# Designing a minibinder against a Fusarium formyl transferase domain

The target is a formyl transferase C-terminal domain-containing protein from the fungus Fusarium; the stretch used here may be a single domain of it. Structures and binding effects alike were computed in this work, and nothing was measured.

Target sequence: MLIQGLRDGVYVPPRQNAGWRAEELSDEQLVHAPKVTKADGRIKWTQWTGDDIVRRVRVLGSVWTHAVNKKGDKKRLIFQDVETISSKDIGNHGAKVRVLEDTGVVLETPIWDQGDGSCAIRALDGSVIRVKKIKEEGKSQRDAIVGLRGYIADD

The binder is a 94-residue minibinder that meets the target with two helices.

Starting binder sequence: GPEEEPAGLSEAEAEELIRQLQALMAELERAMRITAATYAAKQQEVAEGGGRPSPFEEQFLRDTMDNYMSLMRQLAEAMRRYEAARRRLAQHHQ

Predicted structure:
């Protein structure tokens, strides 16, 4: 299944799944730590679990991603009020939103309308977050499912 | 879509594109490994639960396989672009 890369030793995924976290900034690292930037809140869909995403929200207040709407336009979506939930708590119906990594990777990310305005989103490792509010950059904050309506890929 | 070569790139621009494509391919390979592991883990859960997936488990497996196939197509495209950029760089050395 794996495509052979050109590099030795890259056949097994790292087990850390740590992502960027504030607790990784020890007292000694603070001498050289850069200031927190907008880029620090970018979701790394190819590296982060749902727990990693929620920890980032707790530290930074929000996280964001680029997503591609139905017209093909790349927009920045800011996720607010995010929590981890059990995959047993989501429904059977799903849709997909196309998200774009800064490297250019495109992921078809499964989402579920939770019926209360929130949206469940499954990370690459199968863990699930619930997002209650989303803000498209330049627009007002909205319930997550409303904010994602223009981004849902139709079958 | 039409195949694109990095026409008109300077040597430095071709070198930078090659580095960017190498990073993209590495991320795709990482994402594919995680996706394959996620698929295998769900299959194991289904087998331990009696071997017949629920509708939710069927959707989980389908979505995960669709992700894997999408990542594989993206890797093939990135490899094509990488080879084109390598050819452009070789032209600068002639």
């Amino acid at each position: 299944m794996l495509i052979q890369g050109l590099r030795d030793g890259v056949y097994v995924p790292p087990r850390q799944n740590a992502g960027w976290r504030a607790e990784e900034l020890s007292d000694e690292q603070l001498v050289h730590a850069p200031k927190v930037t907008k880029a620090d809140g970018r979701i790394k869909w190819t590296q982060w679990t749902g727990d990693d995403i929620v920890r980032r929200v707790r530290v930074l207040g929000s996280v964001w991603t680029h997503a591609v709407n139905k017209k093909g336009d790349k927009k920045r979506l800011i996720f607010q009020d995010v929590e981890t939930i059990s995959s047993k708590d989501i429904g059977n119906h799903g849709a997909k939103v196309r998200v774009l990594e800064d490297t250019g990777v495109v992921l078809e990310t499964p989402i579920w309308d939770q019926g209360d305005g929130s949206c469940a989103i499954r990370a690459l490792d199968g863990s699930v977050i619930r997002v209650k509010k989303i803000k498209e950059e330049g627009k007002s904050q909205r319930d997550a499912i409303v904010g994602l309506r223009g981004y849902i890929a139709d079958d | 879509g039409p195949e694109e070569e990095p026409a008109g790139l300077s040597e430095a621009e071709a070198e930078e594109l090659i580095r960017q494509l190498q990073a993209l391919m590495a991320e795709l390979e990482r994402a594919m490994r995680i996706t394959a592991a996620t698929y295998a883990a769900k299959q194991q859960e289904v087998a331990e639960g009696g071997g017949r997936p629920s509708p939710f488990e069927e959707q989980f497996l389908r979505d995960t396989m669709d992700n894997y196939m999408s990542l594989m197509r993206q890797l093939a495209e990135a490899m094509r672009r990488y080879e084109a950029a390598r050819r452009r760089l070789a032209q600068h050395h002639q």

The site on the target is a patch of strands edged by loops. Its middle is largely nonpolar, with Val105, Val106, Leu107, Pro110 and Trp112, and Ile90 on a neighboring loop. Charge surrounds this: Glu101, Asp102, Glu108 and Asp125 are acidic, while Lys96 and Arg122 are basic. In the starting model, binder helix 1 lay over Thr46, Thr103 to Val105, and Leu124 to Asp125. Helix 2 covered Ile90, Lys96, Val106, Leu107, Pro110 and Arg122.

Each step below changed the running best, meaning the best design so far, and was compared with it.

## Step 1: p.Phe56Tyr/p.Asn67Arg

Both mutations were on helix 2 of the binder. Phe56 packed against target Ile90, and Asn67 only grazed Glu108. The pair ranked far worse, so the starting design remained the running best. Tyr56 still packed on Ile90 and Arg67 brushed Leu107, Glu108 and Thr109, but the whole pose shifted and binder Asp63 lost its packing on Lys96. The added hydroxyl at a greasy contact may have been unwelcome, though the two mutations cannot be separated.

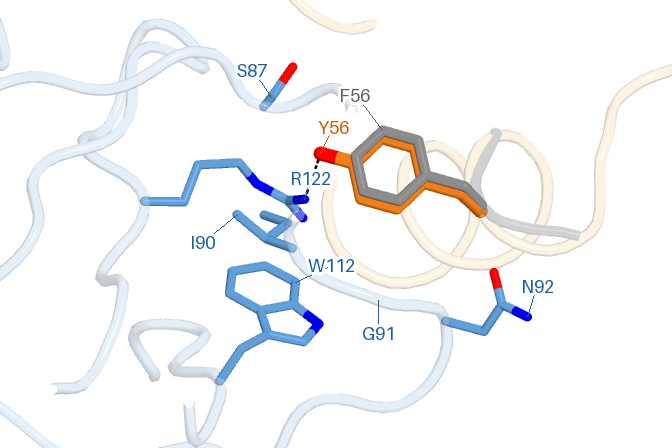
Close-up of p.Phe56Tyr, with the old side chain in gray, the new one in orange and target residues Ser87, Ile90, Gly91, Asn92, Trp112 and Arg122 in blue. These views use one predicted model apiece and draw its polar contacts as dashes; only those that persist from model to model count as bonds in the text.

## Step 2: p.Leu24Phe/p.Gln59Asn

Leu24, on helix 1, packed on target Gly104 and Val105. Gln59, on helix 2, lightly touched Asn92, His93, Gly94 and Trp112. This double mutant underperformed in silico and was not carried forward. Phe24 kept its neighbors and added Thr103, whereas the shorter Asn59 reached only Asn92. Lost reach at position 59 is one possible reason, but the calculation did not test either change alone.

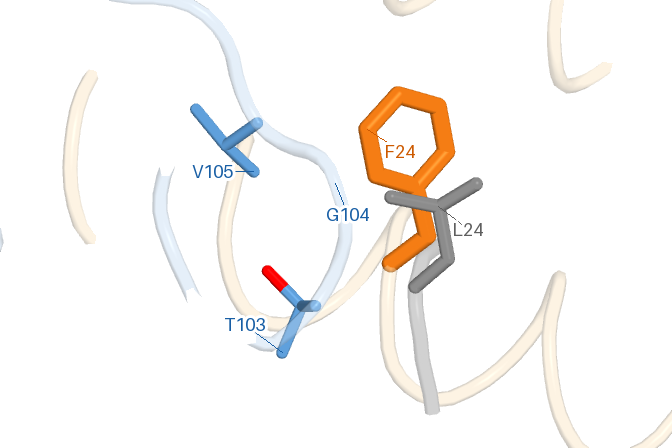
Close-up of p.Leu24Phe beside target residues Thr103, Gly104 and Val105.

## Step 3: p.Glu27Leu/p.Arg30Asn

On helix 1, Glu27 hydrogen-bonded to target Thr46 and packed on Thr103, while Arg30 skimmed Thr46 and Gln47. The combination was disfavored by the calculation, leaving the running best unchanged. Leu27 still packed on Thr103 but had no hydrogen bond to Thr46, and Asn30 touched only Thr46. Leucine cannot satisfy a polar threonine as glutamate can, which may account for part of the loss.

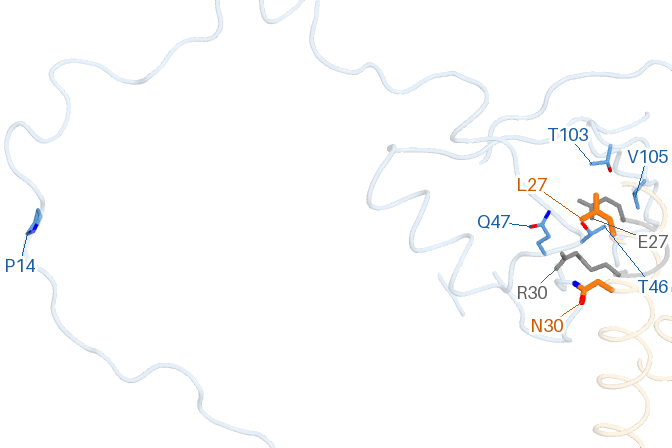
Close-up of p.Glu27Leu/p.Arg30Asn with target residues Pro14, Thr46, Gln47, Thr103 and Val105.

## Step 4: p.Asp63Glu

Asp63, on helix 2, formed a salt bridge with target Lys96 and packed on Lys96 and Pro110. Lengthening this acid by one carbon was expected to hurt badly, and the running best stood. In the shifted pose, Glu63 paired with Arg122 instead, giving up Lys96 and Pro110. The negative charge was retained, so the likelier problem was the longer side chain's fit.

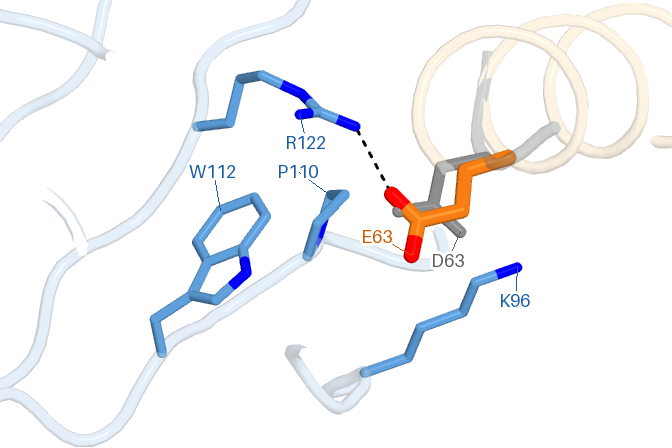
Close-up of p.Asp63Glu with target residues Lys96, Pro110, Trp112 and Arg122.

## Step 5: p.Leu24Phe/p.Glu27Leu

This step brought together two helix 1 mutations seen earlier in other pairings. Leu24 covered target Gly104 and Val105; Glu27 held Thr46 by a hydrogen bond and packed on Thr103. The result was far inferior by the score, and the running best was kept. The model gave no reliable placement for the variant, so its new contacts cannot be read. Replacing a charged residue with a greasy one beside polar Thr46 may have contributed, but the pair does not show how much each change cost.

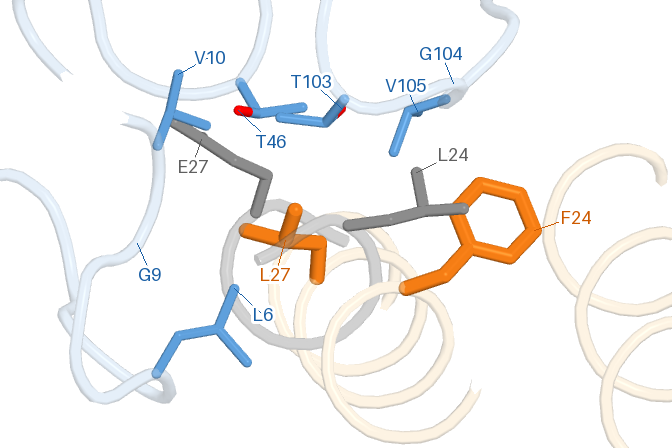
Close-up of p.Leu24Phe/p.Glu27Leu with target residues Leu6, Gly9, Val10, Thr46, Thr103, Gly104 and Val105.

## Step 6: p.Leu71Tyr

Leu71, on helix 2, packed on target Leu107, one nonpolar side chain against another. Tyrosine here ranked far worse, so leucine stayed. No trustworthy pose emerged from which to describe new contacts. A bulkier side chain with a polar hydroxyl probably suited this nonpolar spot poorly.

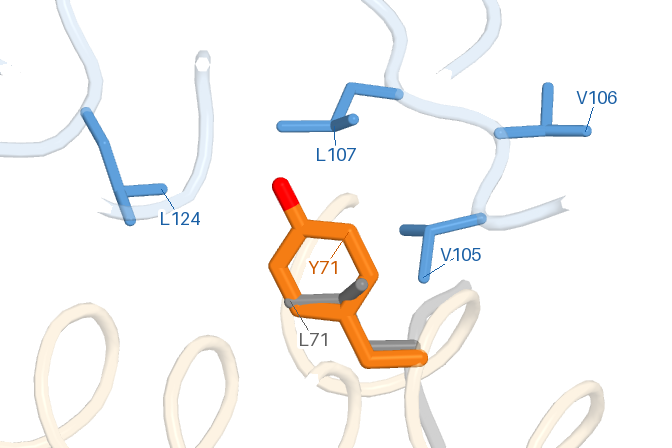
Close-up of p.Leu71Tyr with target residues Val105, Val106, Leu107 and Leu124.

## Step 7: p.Tyr68Leu

Tyr68 is also on helix 2, but had no lasting contact with the target. Its replacement by leucine ranked worse and was dropped. Leu68 made no lasting contact either, yet the pose shifted. The interface contacts do not explain the predicted loss.

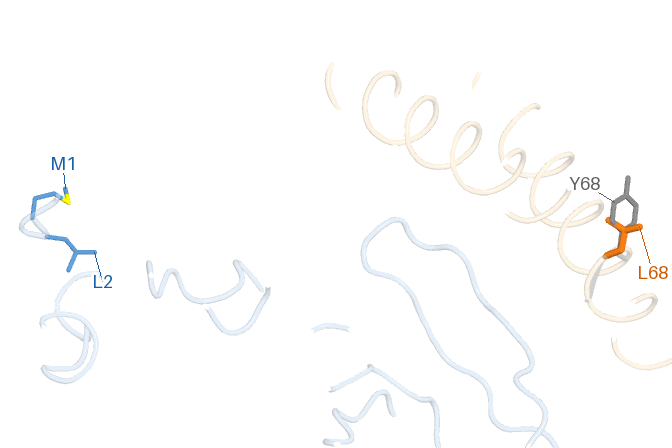
Close-up of p.Tyr68Leu with target residues Met1 and Leu2.

## Step 8: p.Lys42Glu/p.Phe56Leu

Lys42, on helix 1, had no steady target partner, while Phe56 on helix 2 packed on Ile90. Together, the mutations outperformed the running best in silico and replaced it. Glu42 formed a salt bridge with target Arg122, and Leu56 packed on both Ile90 and Trp112. Nearby, binder Phe60 gained Ser87 and Ile90 but lost Gly126, and Gln59 now packed on Trp112. An acid facing a basic residue and a compact nonpolar side chain on a nonpolar patch both make chemical sense, but the gain belongs to the pair.

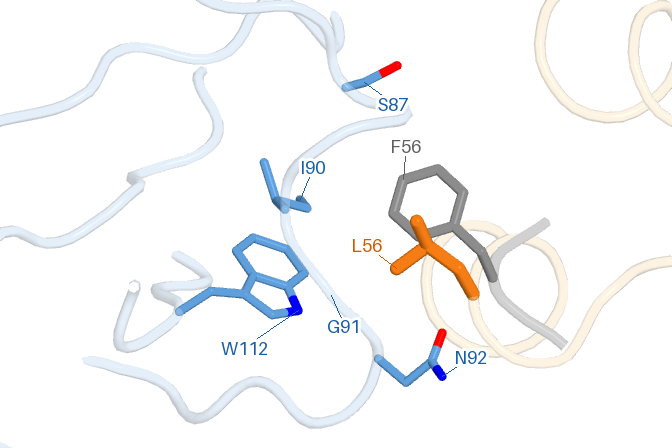
Close-up of p.Phe56Leu with target residues Ser87, Ile90, Gly91, Asn92 and Trp112.

## Step 9: p.Glu27Gln

In the new running best, Glu27 hydrogen-bonded to target Thr46 and packed on Thr46, Thr103 and Val105, despite sitting near the like-charged Glu101. Glutamine removes the charge at nearly the same size. It was nevertheless expected to hurt, and glutamate was retained. Gln27 kept the hydrogen bond to Thr46 but packed only on Thr103. The thinner packing may matter; relief from Glu101 evidently did not make up for the change.

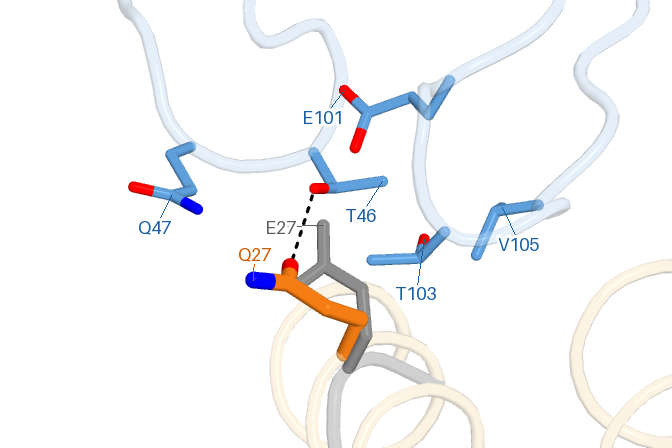
Close-up of p.Glu27Gln, the old binder laid onto the new pose, with target residues Thr46, Gln47, Glu101, Thr103 and Val105.

## Step 10: p.Glu45Met/p.Met79Lys

Glu45, on helix 1, formed a salt bridge with target Lys88. Met79, on helix 2, had no steady contact. The double mutant scored level with the running best and was not adopted. Neither Met45 nor Lys79 held a lasting target contact. The Lys88 salt bridge may therefore have been worth little, as exposed ion pairs often are, although an offsetting effect from position 79 cannot be excluded.

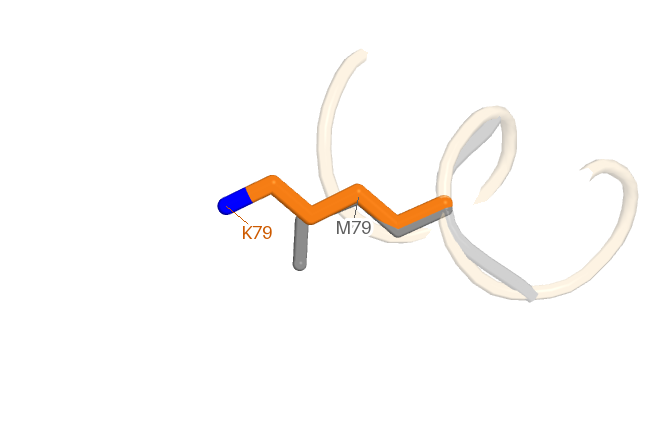
Close-up of p.Met79Lys, the old binder laid onto the new pose, with no target residue near enough to be drawn.

## Step 11: p.Leu24Lys

Leu24 now packed on target Thr103, Gly104 and Val105. Changing it to lysine was favored by the calculation, and the variant became the running best. Lys24 still packed on Gly104 and Val105, though not on Thr103. Elsewhere, Glu27 gained packing on Glu101 and came close to Asp102, while Leu71 lost Leu107. A positive charge probably suited this acidic neighborhood, even though no direct salt bridge appeared.

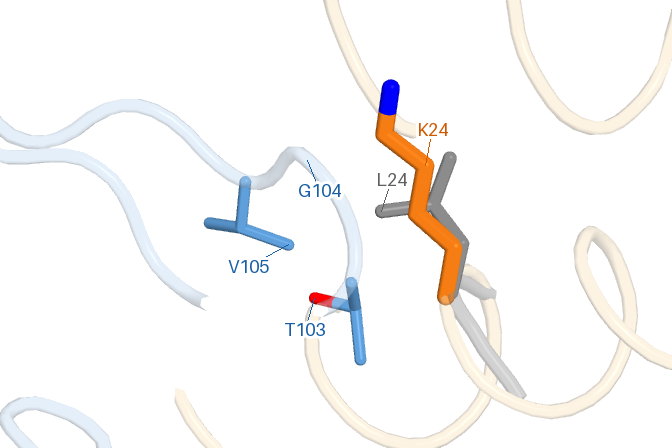
Close-up of p.Leu24Lys with target residues Thr103, Gly104 and Val105.

## Step 12: p.Glu27Leu

This mutation was now tried alone, with Lys24 beside it on helix 1. Glu27 hydrogen-bonded to target Thr46 and Thr103 and packed on both, as well as on Glu101 and Val105, with Glu101 and Asp102 as like-charged neighbors. Leucine ranked worse, so Glu27 stayed. Leu27 packed on Gln47 and Thr103 but lost both hydrogen bonds. New contacts from binder Thr38, Leu56 and Asn67 did not compensate, which suggests that the polar role of Glu27 outweighed its awkward charge.

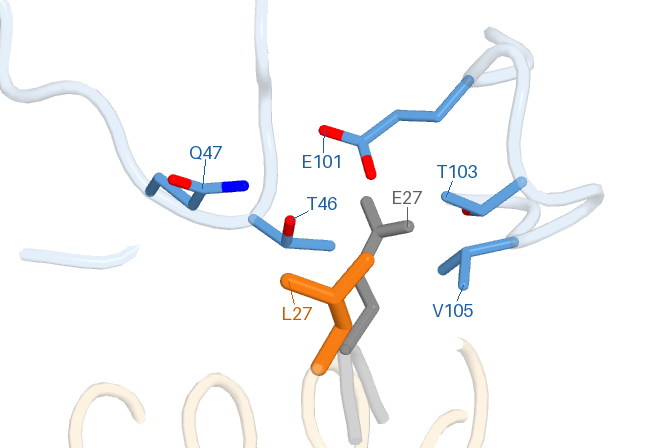
Close-up of p.Glu27Leu with target residues Thr46, Gln47, Glu101, Thr103 and Val105.

## Step 13: p.Lys24Glu

Lys24 packed on target Gly104 and Val105. Glutamate reverses its charge at the same helix 1 position. The variant was strongly disfavored by the calculation, and lysine was kept. Its placement was too uncertain for any contact to be described. Repulsion from the acidic stretch around Glu101 and Asp102 is the likely cause.

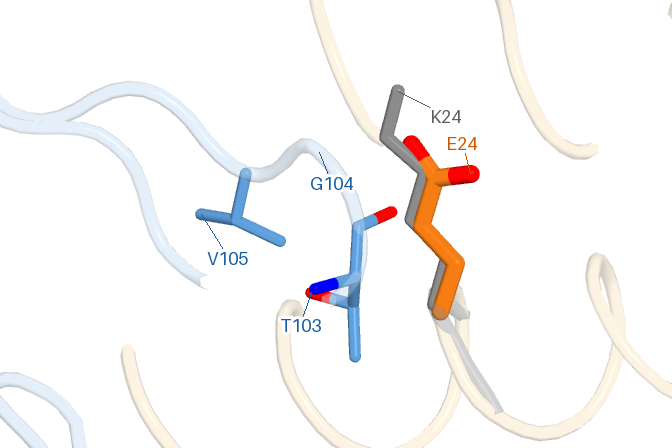
Close-up of p.Lys24Glu, the variant laid onto the earlier design's pose, with target residues Thr103, Gly104 and Val105.

## Step 14: p.Phe60Tyr

Phe60, on helix 2, packed on target Ser87, Ile90, Trp112 and Arg122. Tyrosine made no real difference to the ranking, and phenylalanine was retained. Tyr60 kept all four contacts and added a hydrogen bond to the backbone of Ser87. The aromatic ring was preserved, and any benefit from the new bond may have been offset by the cost of burying a hydroxyl.

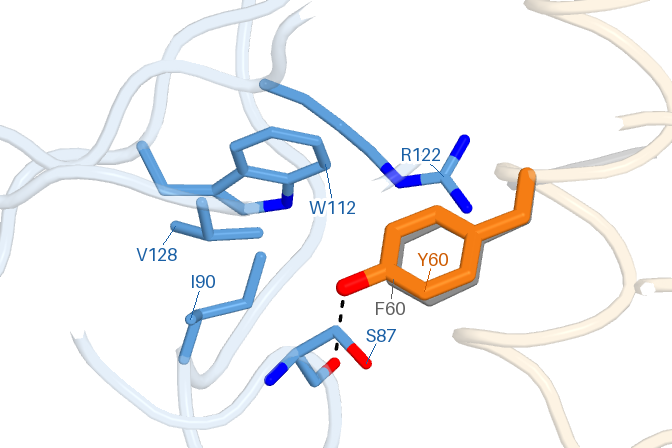
Close-up of p.Phe60Tyr with target residues Ser87, Ile90, Trp112, Arg122 and Val128.

## Step 15: p.Asp63Phe

Asp63 formed its salt bridge with target Lys96 and packed on Pro110. Phenylalanine gives up that charge for a large nonpolar ring. The variant was superior by the score and became the running best. Phe63 packed on Gly94, Ala95, Lys96, Pro110 and Trp112, while binder Gln59 gained hydrogen bonds to Trp112 and the backbone of Asn92. Broad aromatic packing probably repaid the lost ion pair.

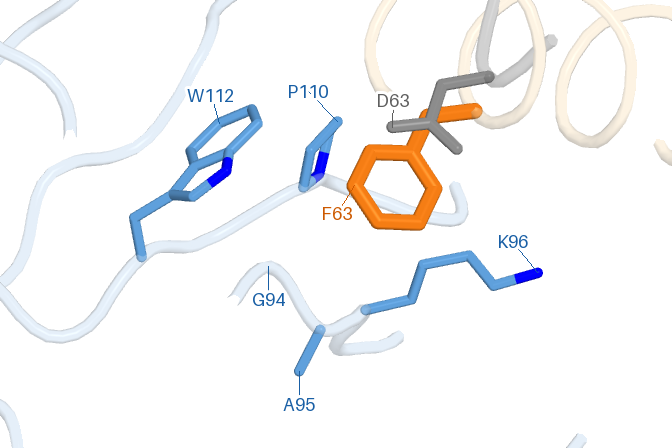
Close-up of p.Asp63Phe with target residues Gly94, Ala95, Lys96, Pro110 and Trp112.

## Step 16: p.Asp66Glu

Asp66, on helix 2, formed a salt bridge with target Lys96. The longer acid ranked about the same, so aspartate stayed. Glu66 kept the salt bridge, and the preserved charge probably explains the near tie.

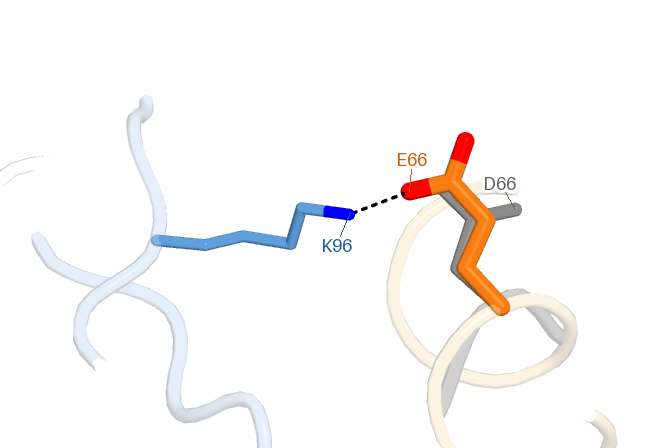
Close-up of p.Asp66Glu with target residue Lys96.

## The final design

The overall best was the design from step 15, carrying p.Leu24Lys/p.Lys42Glu/p.Phe56Leu/p.Asp63Phe. It ranked far better than the starting design, with a confidently modelled interface.

Final binder sequence: GPEEEPAGLSEAEAEELIRQLQAKMAELERAMRITAATYAAEQQEVAEGGGRPSPLEEQFLRFTMDNYMSLMRQLAEAMRRYEAARRRLAQHHQ

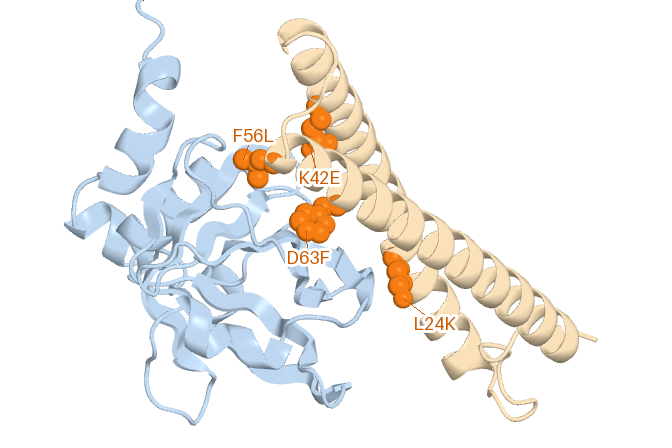
The whole final complex, with the target in pale blue, the binder in pale orange and the side chains that differ from the start as orange spheres.

## What this target wants from a binder

The predictions favor a nonpolar center on helix 2 with well-placed charge around it. At position 63, a large aromatic residue was preferred over aspartate across Lys96, Pro110 and Trp112, while glutamate was much worse when tested in the starting design. Position 60 accepted phenylalanine or tyrosine equally. Position 71 favored leucine over tyrosine. Leucine at 56 looks suitable against Ile90 and Trp112, but its support came jointly with Glu42, the partner of Arg122.

On helix 1, position 24 favored lysine near Glu101 and Asp102; glutamate there is best avoided. Phenylalanine at 24 appeared only in weaker pairs, so its own effect remains open. Position 27 favored glutamate, which bonds to Thr46 and Thr103, over both glutamine and leucine. Charge matching is thus a guide rather than a rule, since Glu27 lies close to target acids.

An acid at 66 serves Lys96, and either length will do. Tyr68 is worth keeping despite having no steady target contact. Leu28, Ile34, Thr38 and Gln74 also line the modelled interface, but they were never varied, so their importance is untested.